Mutating a minibinder against a DUF1905 domain

The target is a DUF1905 domain-containing protein from Candidatus Kaiserbacteria.

Target sequence: MKTSPQKITFTAKLWIWPGDKASWYFVSVPQNIAATLREKYKGTHKGWNSLPVEVTVGETIWKTSMFYATQSKTYLLPIKAQVRKKEALLADELLDVAVVVAP

Starting binder, the first baseline: NPLSNPEVVEAEKREAEEDLREDREAREYFEEELRKAGNDPERREIIRMILFSIQLSINDAEEFLRLVQ

Folding the sequences together gives this model.
């Protein structure tokens, strides 16, 4: 197991939280990985159960936060429009995602 | 240095300005959706997560535009 920082990789579907005039896009961190992250970083989460991260999708790297959703027991990782445009991402596409938790 | 090339700087500014405009429109929409959510705690929580994410994107665009003004 790598020490800090640990790079975590997974494949996940890009999904839409829909709206009439705007939508927001997420991937969900697989539950087994999410459980490990939640335990490892217990006590370091920020407001709204957020965990600051650096994310890589394709050639784009950016900083954001992922949010633990208690009901689904996963982290929701937002994929902002700038990234979706640069990487030409489509809803329902499977993405290879790399995440590094910020210290 | 790409920031020394005026064509690159101008294109980057236009893109950041467009991103900022889109994010501000999305923020306004989701702020209204939060007000309309009523007593639906799960919906309210995910809208708050969305608003937080939008604000991070806005901050990034605003910082970039401040640096290259």
């Amino acid at each position: 197991m790598k020490t800090s920082p640990q790079k975590i990789t997974f494949t996940a579907k890009l999904w839409i939280w829909p709206g009439d005039k705007a939508s927001w896009y997420f991937v969900s961190v697989p539950q087994n990985i999410a459980a490990t992250l939640r335990e490892k970083y217990k006590g370091t989460h920020k407001g709204w159960n957020s965990l600051p991260v650096e994310v890589t999708v394709g050639e784009t790297i950016w900083k954001t936060s992922m949010f633990y959703a208690t009901q689904s027991k996963t982290y929701l990782l937002p994929i902002k429009a700038q990234v979706r445009k640069k990487e030409a991402l489509l809803a329902d596409e499977l993405l290879d995602v790399a995440v590094v938790v910020a210290p | 240095n790409p920031l020394s090339n005026p064509e690159v700087v101008e294109a980057e500014k236009r893109e950041a300005e467009e991103d900022l405009r889109e994010d501000r429109e999305a923020r306004e929409y989701f702020e209204e959706e939060l007000r309309k959510a009523g007593n639906d705690p799960e919906r309210r929580e995910i809208i708050r997560m969305i608003l937080f994410s939008i604000q991070l994107s806005i901050n990034d665009a605003e910082e970039f535009l401040r640096l290259v003004q």

All structures and binding outcomes described here come from computation, not from measurement.

Problem. What happens with tyrosine in place of Phe30, in the binder's first helix?

Solution. Predicted binding is probably reduced. Phe30 rests against the target's Ala22 and Ser23, whereas the tyrosine meets the target's Trp24 instead. The added hydroxyl may shift the ring without finding a hydrogen bond in return. The baseline stays.

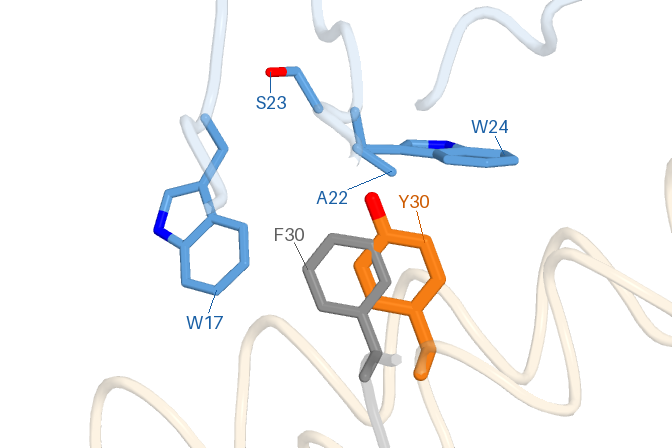
Tyrosine in place of Phe30 near the target's Trp17, Ala22, Ser23 and Trp24, with the old side chain gray, the new one orange and target residues blue. Each close-up shows one of several predicted models, with close polar atoms joined by dashes; the text goes by what most predictions agree on, which may be fewer bonds.

Problem. How does a variant fare with valine in place of Ile46 and asparagine in place of Ile50, both in the second helix?

Solution. It ranks far lower and is dropped. In the baseline both isoleucines touch the target's Trp17, and Ile50 also reaches its Trp24 and Phe26. The variant cannot be placed reliably on the target. A shorter side chain and a polar one plausibly cover this aromatic patch poorly, though their effects cannot be separated here.

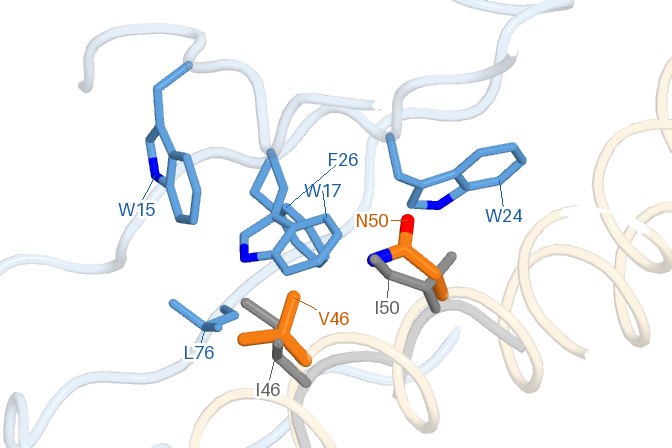
Valine at 46 and asparagine at 50, laid onto the baseline's pose beside the target's Trp17, Trp24 and Phe26.

Problem. What follows from glutamate in place of Phe30, aspartate in place of Glu42, histidine in place of Met49 and glutamate in place of Asp60?

Solution. The set is predicted to be strongly deleterious. In the baseline, Phe30 meets the target's Ala22 and Ser23, Glu42 grazes its Gln71, Met49 leans on its Phe67, and Asp60 forms a salt bridge with its Lys80. No dependable complex emerges for the variant. Making two hydrophobic contact residues polar is a likely cause, but no single mutation can be blamed. The baseline holds.

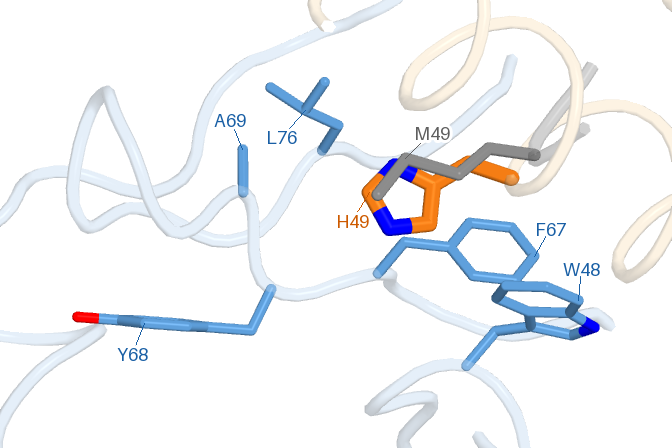
Histidine in place of Met49, with the target's Trp48, Phe67 and Leu76.

Problem. What is the effect of serine in place of Phe52, in the second helix?

Solution. This variant is predicted to bind worse, and it is set aside. Phe52 lies against the target's Trp48 and Phe67, while serine keeps no lasting contact. A small polar group is presumably unable to reach and cover those rings.

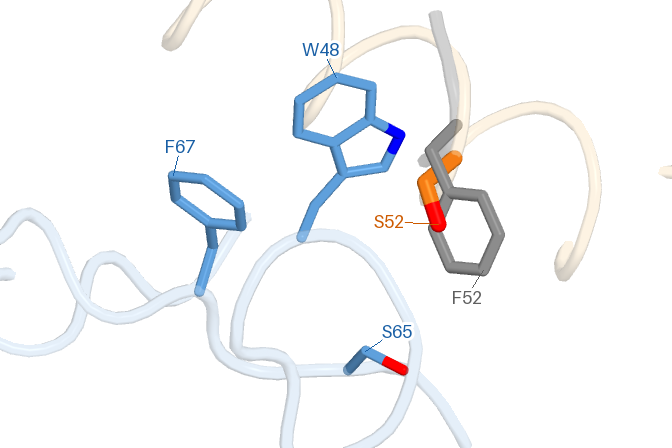
Serine in place of Phe52, with the target's Trp48, Ser65 and Phe67.

Problem. How does phenylalanine in place of Glu18, in the first helix, compare?

Solution. Predicted binding is essentially unchanged. Either side chain only brushes the target's Lys85, suggesting a peripheral position. That lysine's salt bridge passes from the binder's Glu22 to its Glu15, and the binder's Glu42 settles against the target's Gln71. The mutation is not kept.

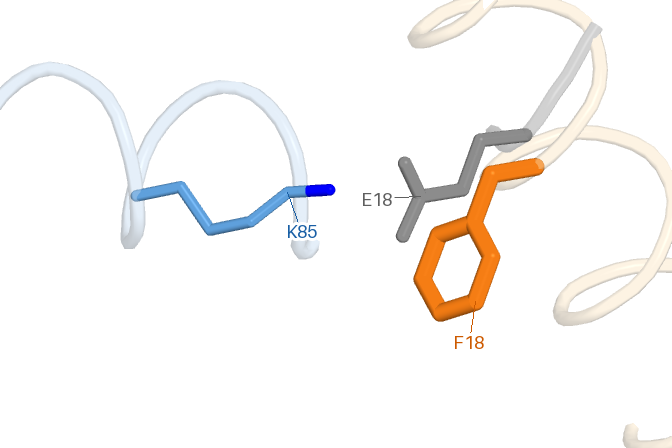
Phenylalanine in place of Glu18, with the target's Lys85.

Problem. What about tyrosine in place of Asp19 together with methionine in place of Ile46?

Solution. The pair is predicted to be beneficial and becomes the baseline. Asp19 touches the target's Gln82 and forms a salt bridge with its Lys85. Tyrosine gives up the bridge but lies against the target's helix at Ala81 and Gln82. Ile46 meets only the target's Trp17, whereas the longer, flexible methionine also reaches its Phe26 and Leu76. The binder's Glu22 loses its bridge to that lysine too. Wider nonpolar contact seems to outweigh the lost charge pairs, although either mutation could be responsible.

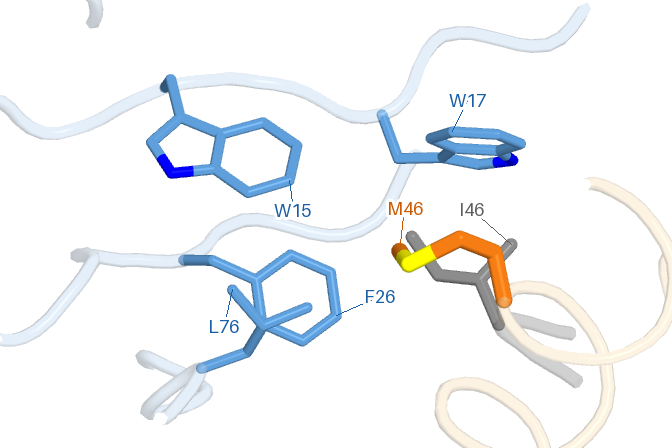
Methionine in place of Ile46, with the target's Trp17, Phe26 and Leu76.

Problem. On this baseline, what does tyrosine in place of Phe30 do?

Solution. Here it is predicted to be neutral. Phe30 now touches the target's Trp17, Ala22 and Ser23. Tyrosine retains only Ala22 but hydrogen bonds to its backbone, while the binder's Ser53 stops nestling against the target's Trp24. The new bond may offset the lost packing. Phe30 remains.

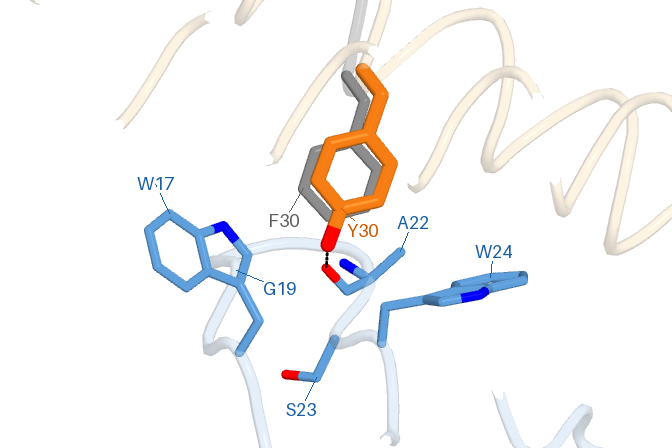
Tyrosine in place of Phe30, with the target's Trp17, Ala22, Ser23 and Trp24.

Problem. What results from asparagine in place of Ile50 on its own?

Solution. Predicted binding is sharply reduced. Ile50 sits among the target's Trp17, Trp24 and Phe26, and with asparagine the binder has no convincing position on the target. Burying an amide among these rings probably strips it of water without supplying hydrogen bond partners. This mutation could by itself account for the earlier result with valine at 46. Ile50 stays.

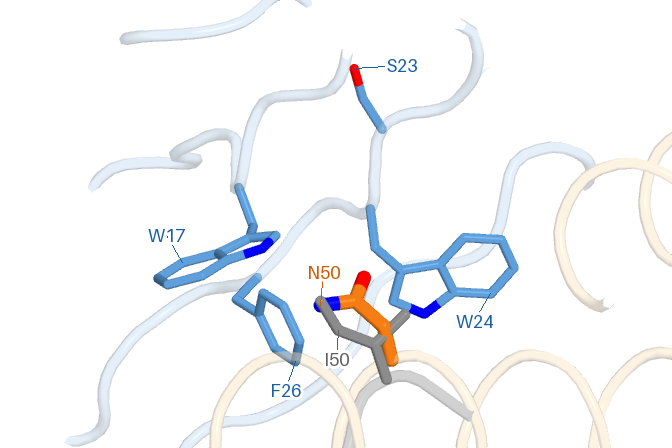
Asparagine in place of Ile50, laid onto the baseline's pose beside the target's Trp17, Trp24 and Phe26.

Problem. How does the binder respond to asparagine in place of Ser57, in the second helix?

Solution. It is predicted to bind better, and Asn57 is carried forward. Serine scarcely reaches the target's Lys80, while asparagine rests against it. The binder's Phe30 also loses touch with the target's Ser23. A somewhat longer polar side chain appears to suit this spot, adding contact while remaining compatible with a charged neighbor.

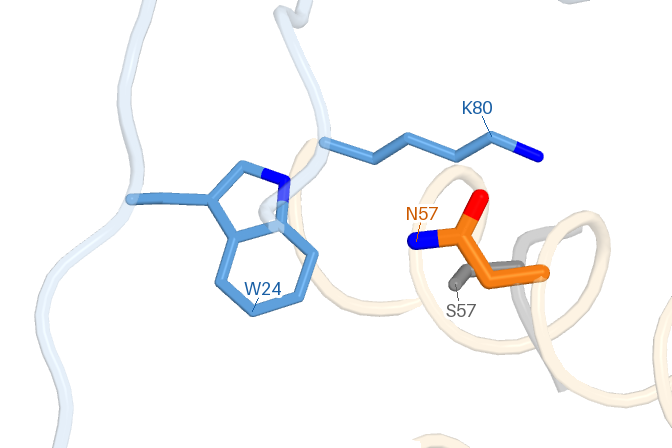
Asparagine in place of Ser57, with the target's Trp24 and Lys80.

Problem. What comes of arginine in place of Tyr19, leucine in place of both Ile50 and Ile54, and alanine in place of Leu56?

Solution. The variant ranks much lower, so the baseline stands. Its arrangement on the target is too uncertain to interpret. The original residues cover a broad area: Tyr19 meets the target's Ala81 and Gln82, Ile50 its aromatic patch, Ile54 its Trp24, and Leu56 its Thr64 and Ser65. Altered branching, lost bulk or a positive charge near the target's Lys85 could each contribute.

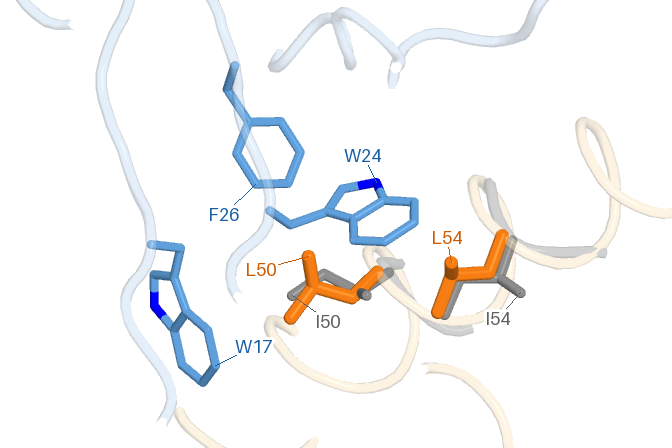
Leucines in place of Ile50 and Ile54, laid onto the baseline's pose beside the target's Trp17, Trp24 and Phe26.

Problem. What does asparagine in place of Arg43, early in the second helix, do?

Solution. The mutation is predicted to be highly deleterious and is discarded. Arg43 lies against the target's Trp17, and the variant yields no trustworthy complex. That contact hardly explains so large an effect. Asparagine is shorter and less favorable in a helix, so it may also unsettle the binder's own structure.

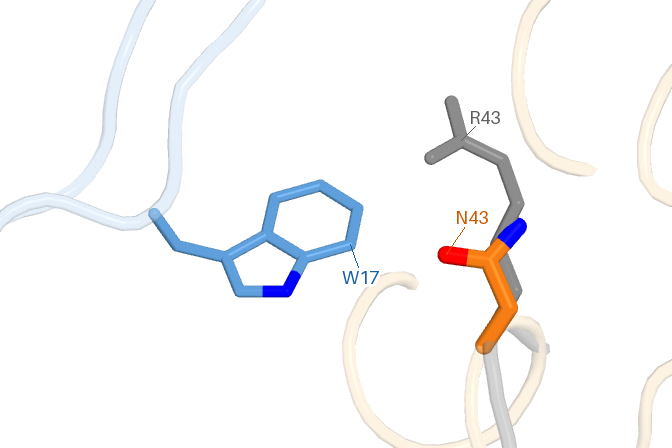
Asparagine in place of Arg43, laid onto the baseline's pose beside the target's Trp17.

Problem. How does the second helix take asparagine in place of Arg48, isoleucine in place of both Met49 and Leu56, and leucine in place of Ala61?

Solution. Predicted binding is improved, and all four mutations enter the baseline. Asn48 meets the target's Trp48, where arginine has no stable contact. Ile49 keeps methionine's contact with the target's Phe67 and adds its Phe26. Ile56 only skims the target's Thr64 and Ser65, which leucine touches more firmly, and its Phe67. Leu61 grazes the target's Gln82, where alanine makes no lasting contact.

Elsewhere, the binder's Glu45 gains contact with the target's Ala69 and hydrogen bonds to its Thr70, while the binder's Glu42 loses a hydrogen bond to the target's Gln71. Fuller coverage of the aromatic residues is a plausible reason for the gain, but the credit belongs to the set.

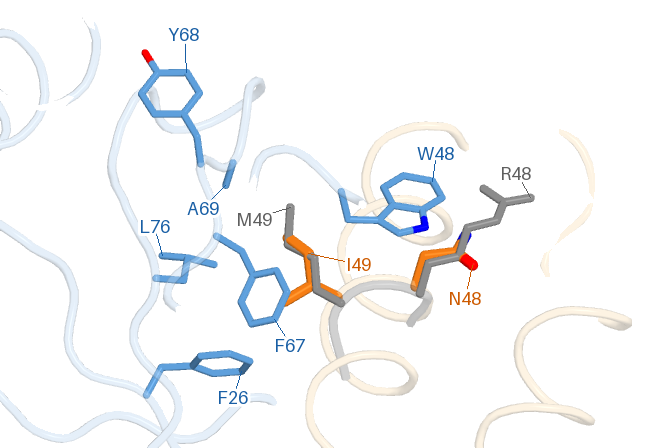
Asparagine in place of Arg48 and isoleucine in place of Met49, with the target's Phe26, Trp48 and Phe67.

Problem. What happens with lysine in place of Glu42 and serine in place of Ile47?

Solution. The variant ranks about level with the baseline, which is retained. Lys42 keeps the contact with the target's Gln71 and adds its Trp17, while Ser47 and the binder's Phe30 lose that tryptophan. The binder's Glu45 gains a hydrogen bond to the backbone of the target's Gln71, and its Ile49 reaches the target's Ala69. Gains and losses may cancel.

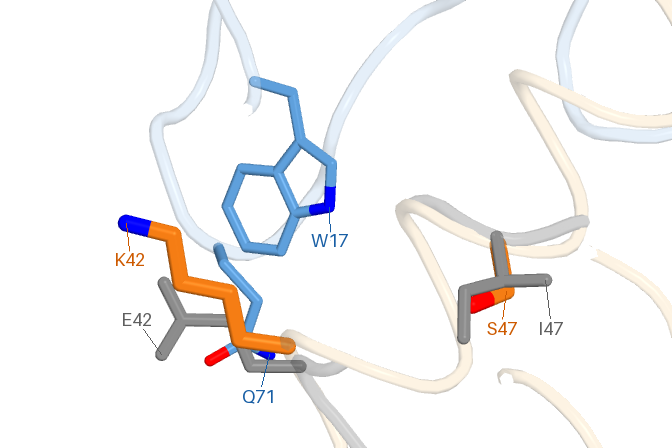
Lysine in place of Glu42 and serine in place of Ile47, with the target's Trp17 and Gln71.

Problem. What is the outcome of glutamine in place of Glu45 with leucine in place of Phe52?

Solution. Together they are predicted to be neutral and are not adopted. Gln45 loses close packing with the target's Ala69 and Thr70, but preserves the hydrogen bonds to Thr70 and adds one to the backbone of its Tyr68. Leu52 loses the target's Gly47 yet still covers its Trp48 and Phe67. Set beside the serine result, this suggests that position 52 needs hydrophobic bulk more than a ring.

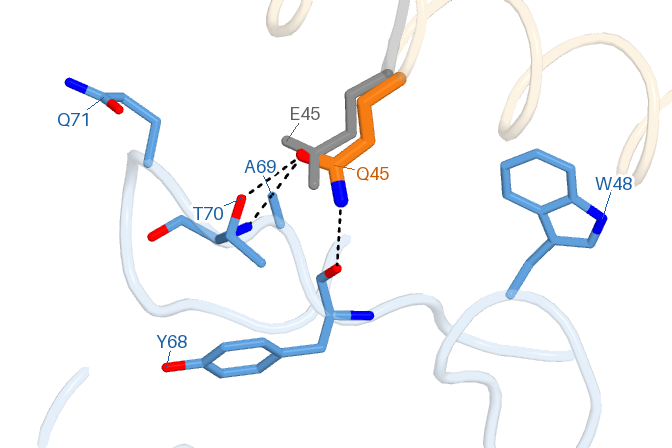
Glutamine in place of Glu45, with the target's Tyr68, Ala69 and Thr70.

Problem. How do tyrosine in place of Glu42 and aspartate in place of Asn57 fare?

Solution. Predicted binding stays about the same, and the baseline is kept. Tyr42 holds the contact with the target's Gln71 and adds its Trp17, which the binder's Arg43 and Ile47 no longer touch. Asp57 rests against the target's Lys80 as asparagine does, with no salt bridge appearing. Size may matter more than charge at 57.

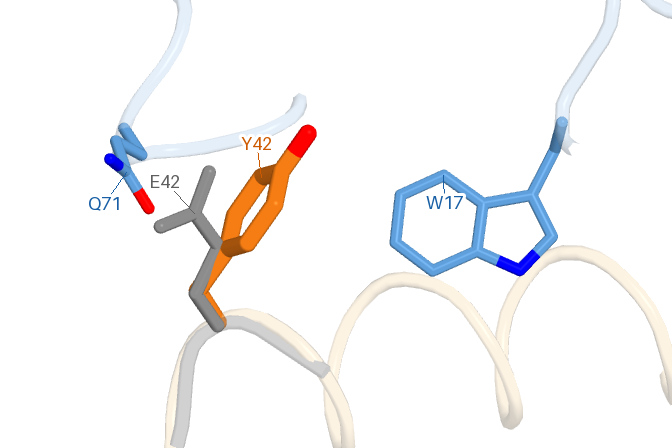
Tyrosine in place of Glu42, with the target's Trp17 and Gln71.

Problem. What follows from aspartate in place of Tyr29 and methionine in place of Arg43?

Solution. There is little change in predicted binding, and neither mutation is kept. Tyr29 lies along the target's loop at Gly19, Lys21 and Ala22 and hydrogen bonds to the backbone of its Asp20. Aspartate retains only Lys21. Perhaps in compensation, the binder's Phe30 and Glu33 reach the target's Gly19, and Phe30 its Ser23. Met43 meets the target's Trp17 as arginine does, which suggests that a long, helix-friendly side chain serves here without a charge.

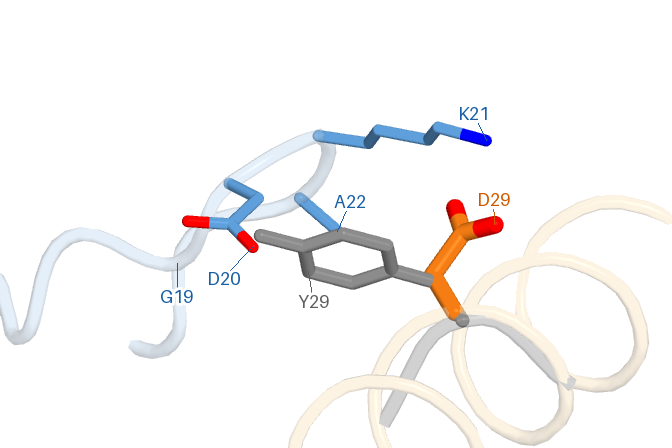
Aspartate in place of Tyr29, with the target's Gly19, Asp20, Lys21 and Ala22.

Problem. What results from isoleucine in place of Glu45, phenylalanine in place of Ile47, valine in place of Ile54 and leucine in place of Ile56?

Solution. The combination is predicted to be neutral, leaving the baseline as it is. Ile45 forfeits the hydrogen bonds to the target's Thr70 and merely brushes its Trp48. Phe47 and Val54 keep their contacts with the target's Trp17 and Trp24, respectively, and Leu56 sits more firmly on its Thr64 and Ser65. The binder's Phe30 and Arg43 leave the target's Trp17, Phe30 gains its Ser23, and the binder's Glu42 leaves the target's Gln71. The hydrogen bonds from position 45 thus seem dispensable, at least in this combination.

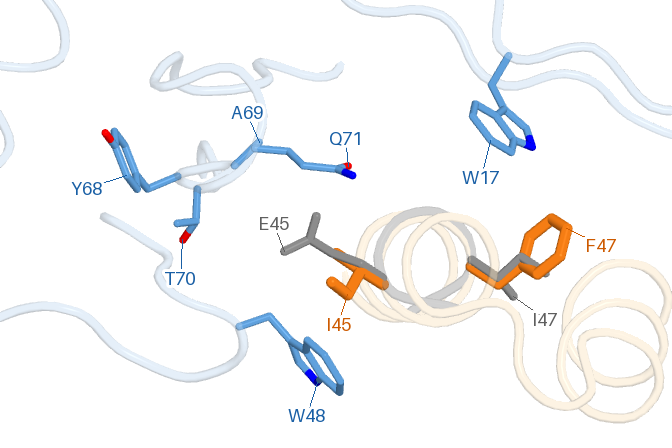
Isoleucine in place of Glu45 and phenylalanine in place of Ile47, with the target's Trp17, Trp48 and Thr70.

Problem. What does isoleucine in place of Glu42 do alone?

Solution. Predicted binding is effectively unchanged, and Glu42 stays. Both side chains touch the target's Gln71. As lysine and tyrosine also appear here in neutral variants, this position seems to care little about side-chain chemistry.

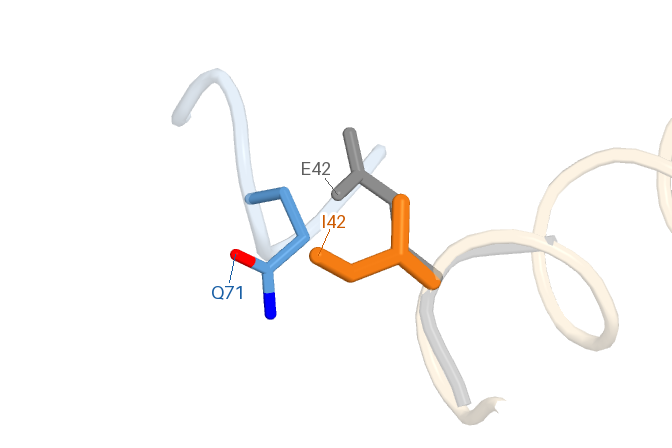
Isoleucine in place of Glu42, with the target's Gln71.

The best design overall carries Tyr19, Met46, Asn48, Ile49, Ile56, Asn57 and Leu61. It is predicted to bind far better than the starting binder, and its interface is modelled with confidence.

Final binder: NPLSNPEVVEAEKREAEEYLREDREAREYFEEELRKAGNDPERREMINIILFSIQININDLEEFLRLVQ

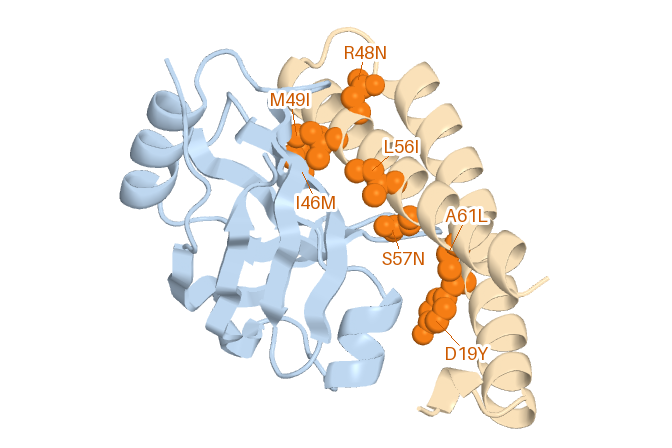
The whole final complex, with the target pale blue, the binder pale orange and the side chains that differ from the start as orange spheres.

For this target, the predictions favor a helix that lays hydrophobic side chains across the target's Trp17, Trp24, Phe26, Trp48 and Phe67. The binder's Ile50 has the clearest support, along with a bulky nonpolar residue at 52, either phenylalanine or, it appears, leucine. Met46 and Ile49 extend this core, though each arrives with other mutations. Beside them, the binder's Ser53 hydrogen bonds to the target's Trp24 and Ile54 leans on the same ring.

Around the core, the predictions favor a long side chain at binder position 43, a medium-sized polar one at 57 against the target's Lys80, and phenylalanine at 30. As parts of improved sets, they also favor tyrosine at 19 against the target's Ala81 and Gln82, and asparagine at 48 against its Trp48. Binder positions 18 and 42 look permissive, as do 29, 45 and 47 in the combinations tried. The choices to avoid are asparagine at 43 or 50 and serine at 52, and more broadly any trade of the core's hydrophobic bulk for small or polar groups.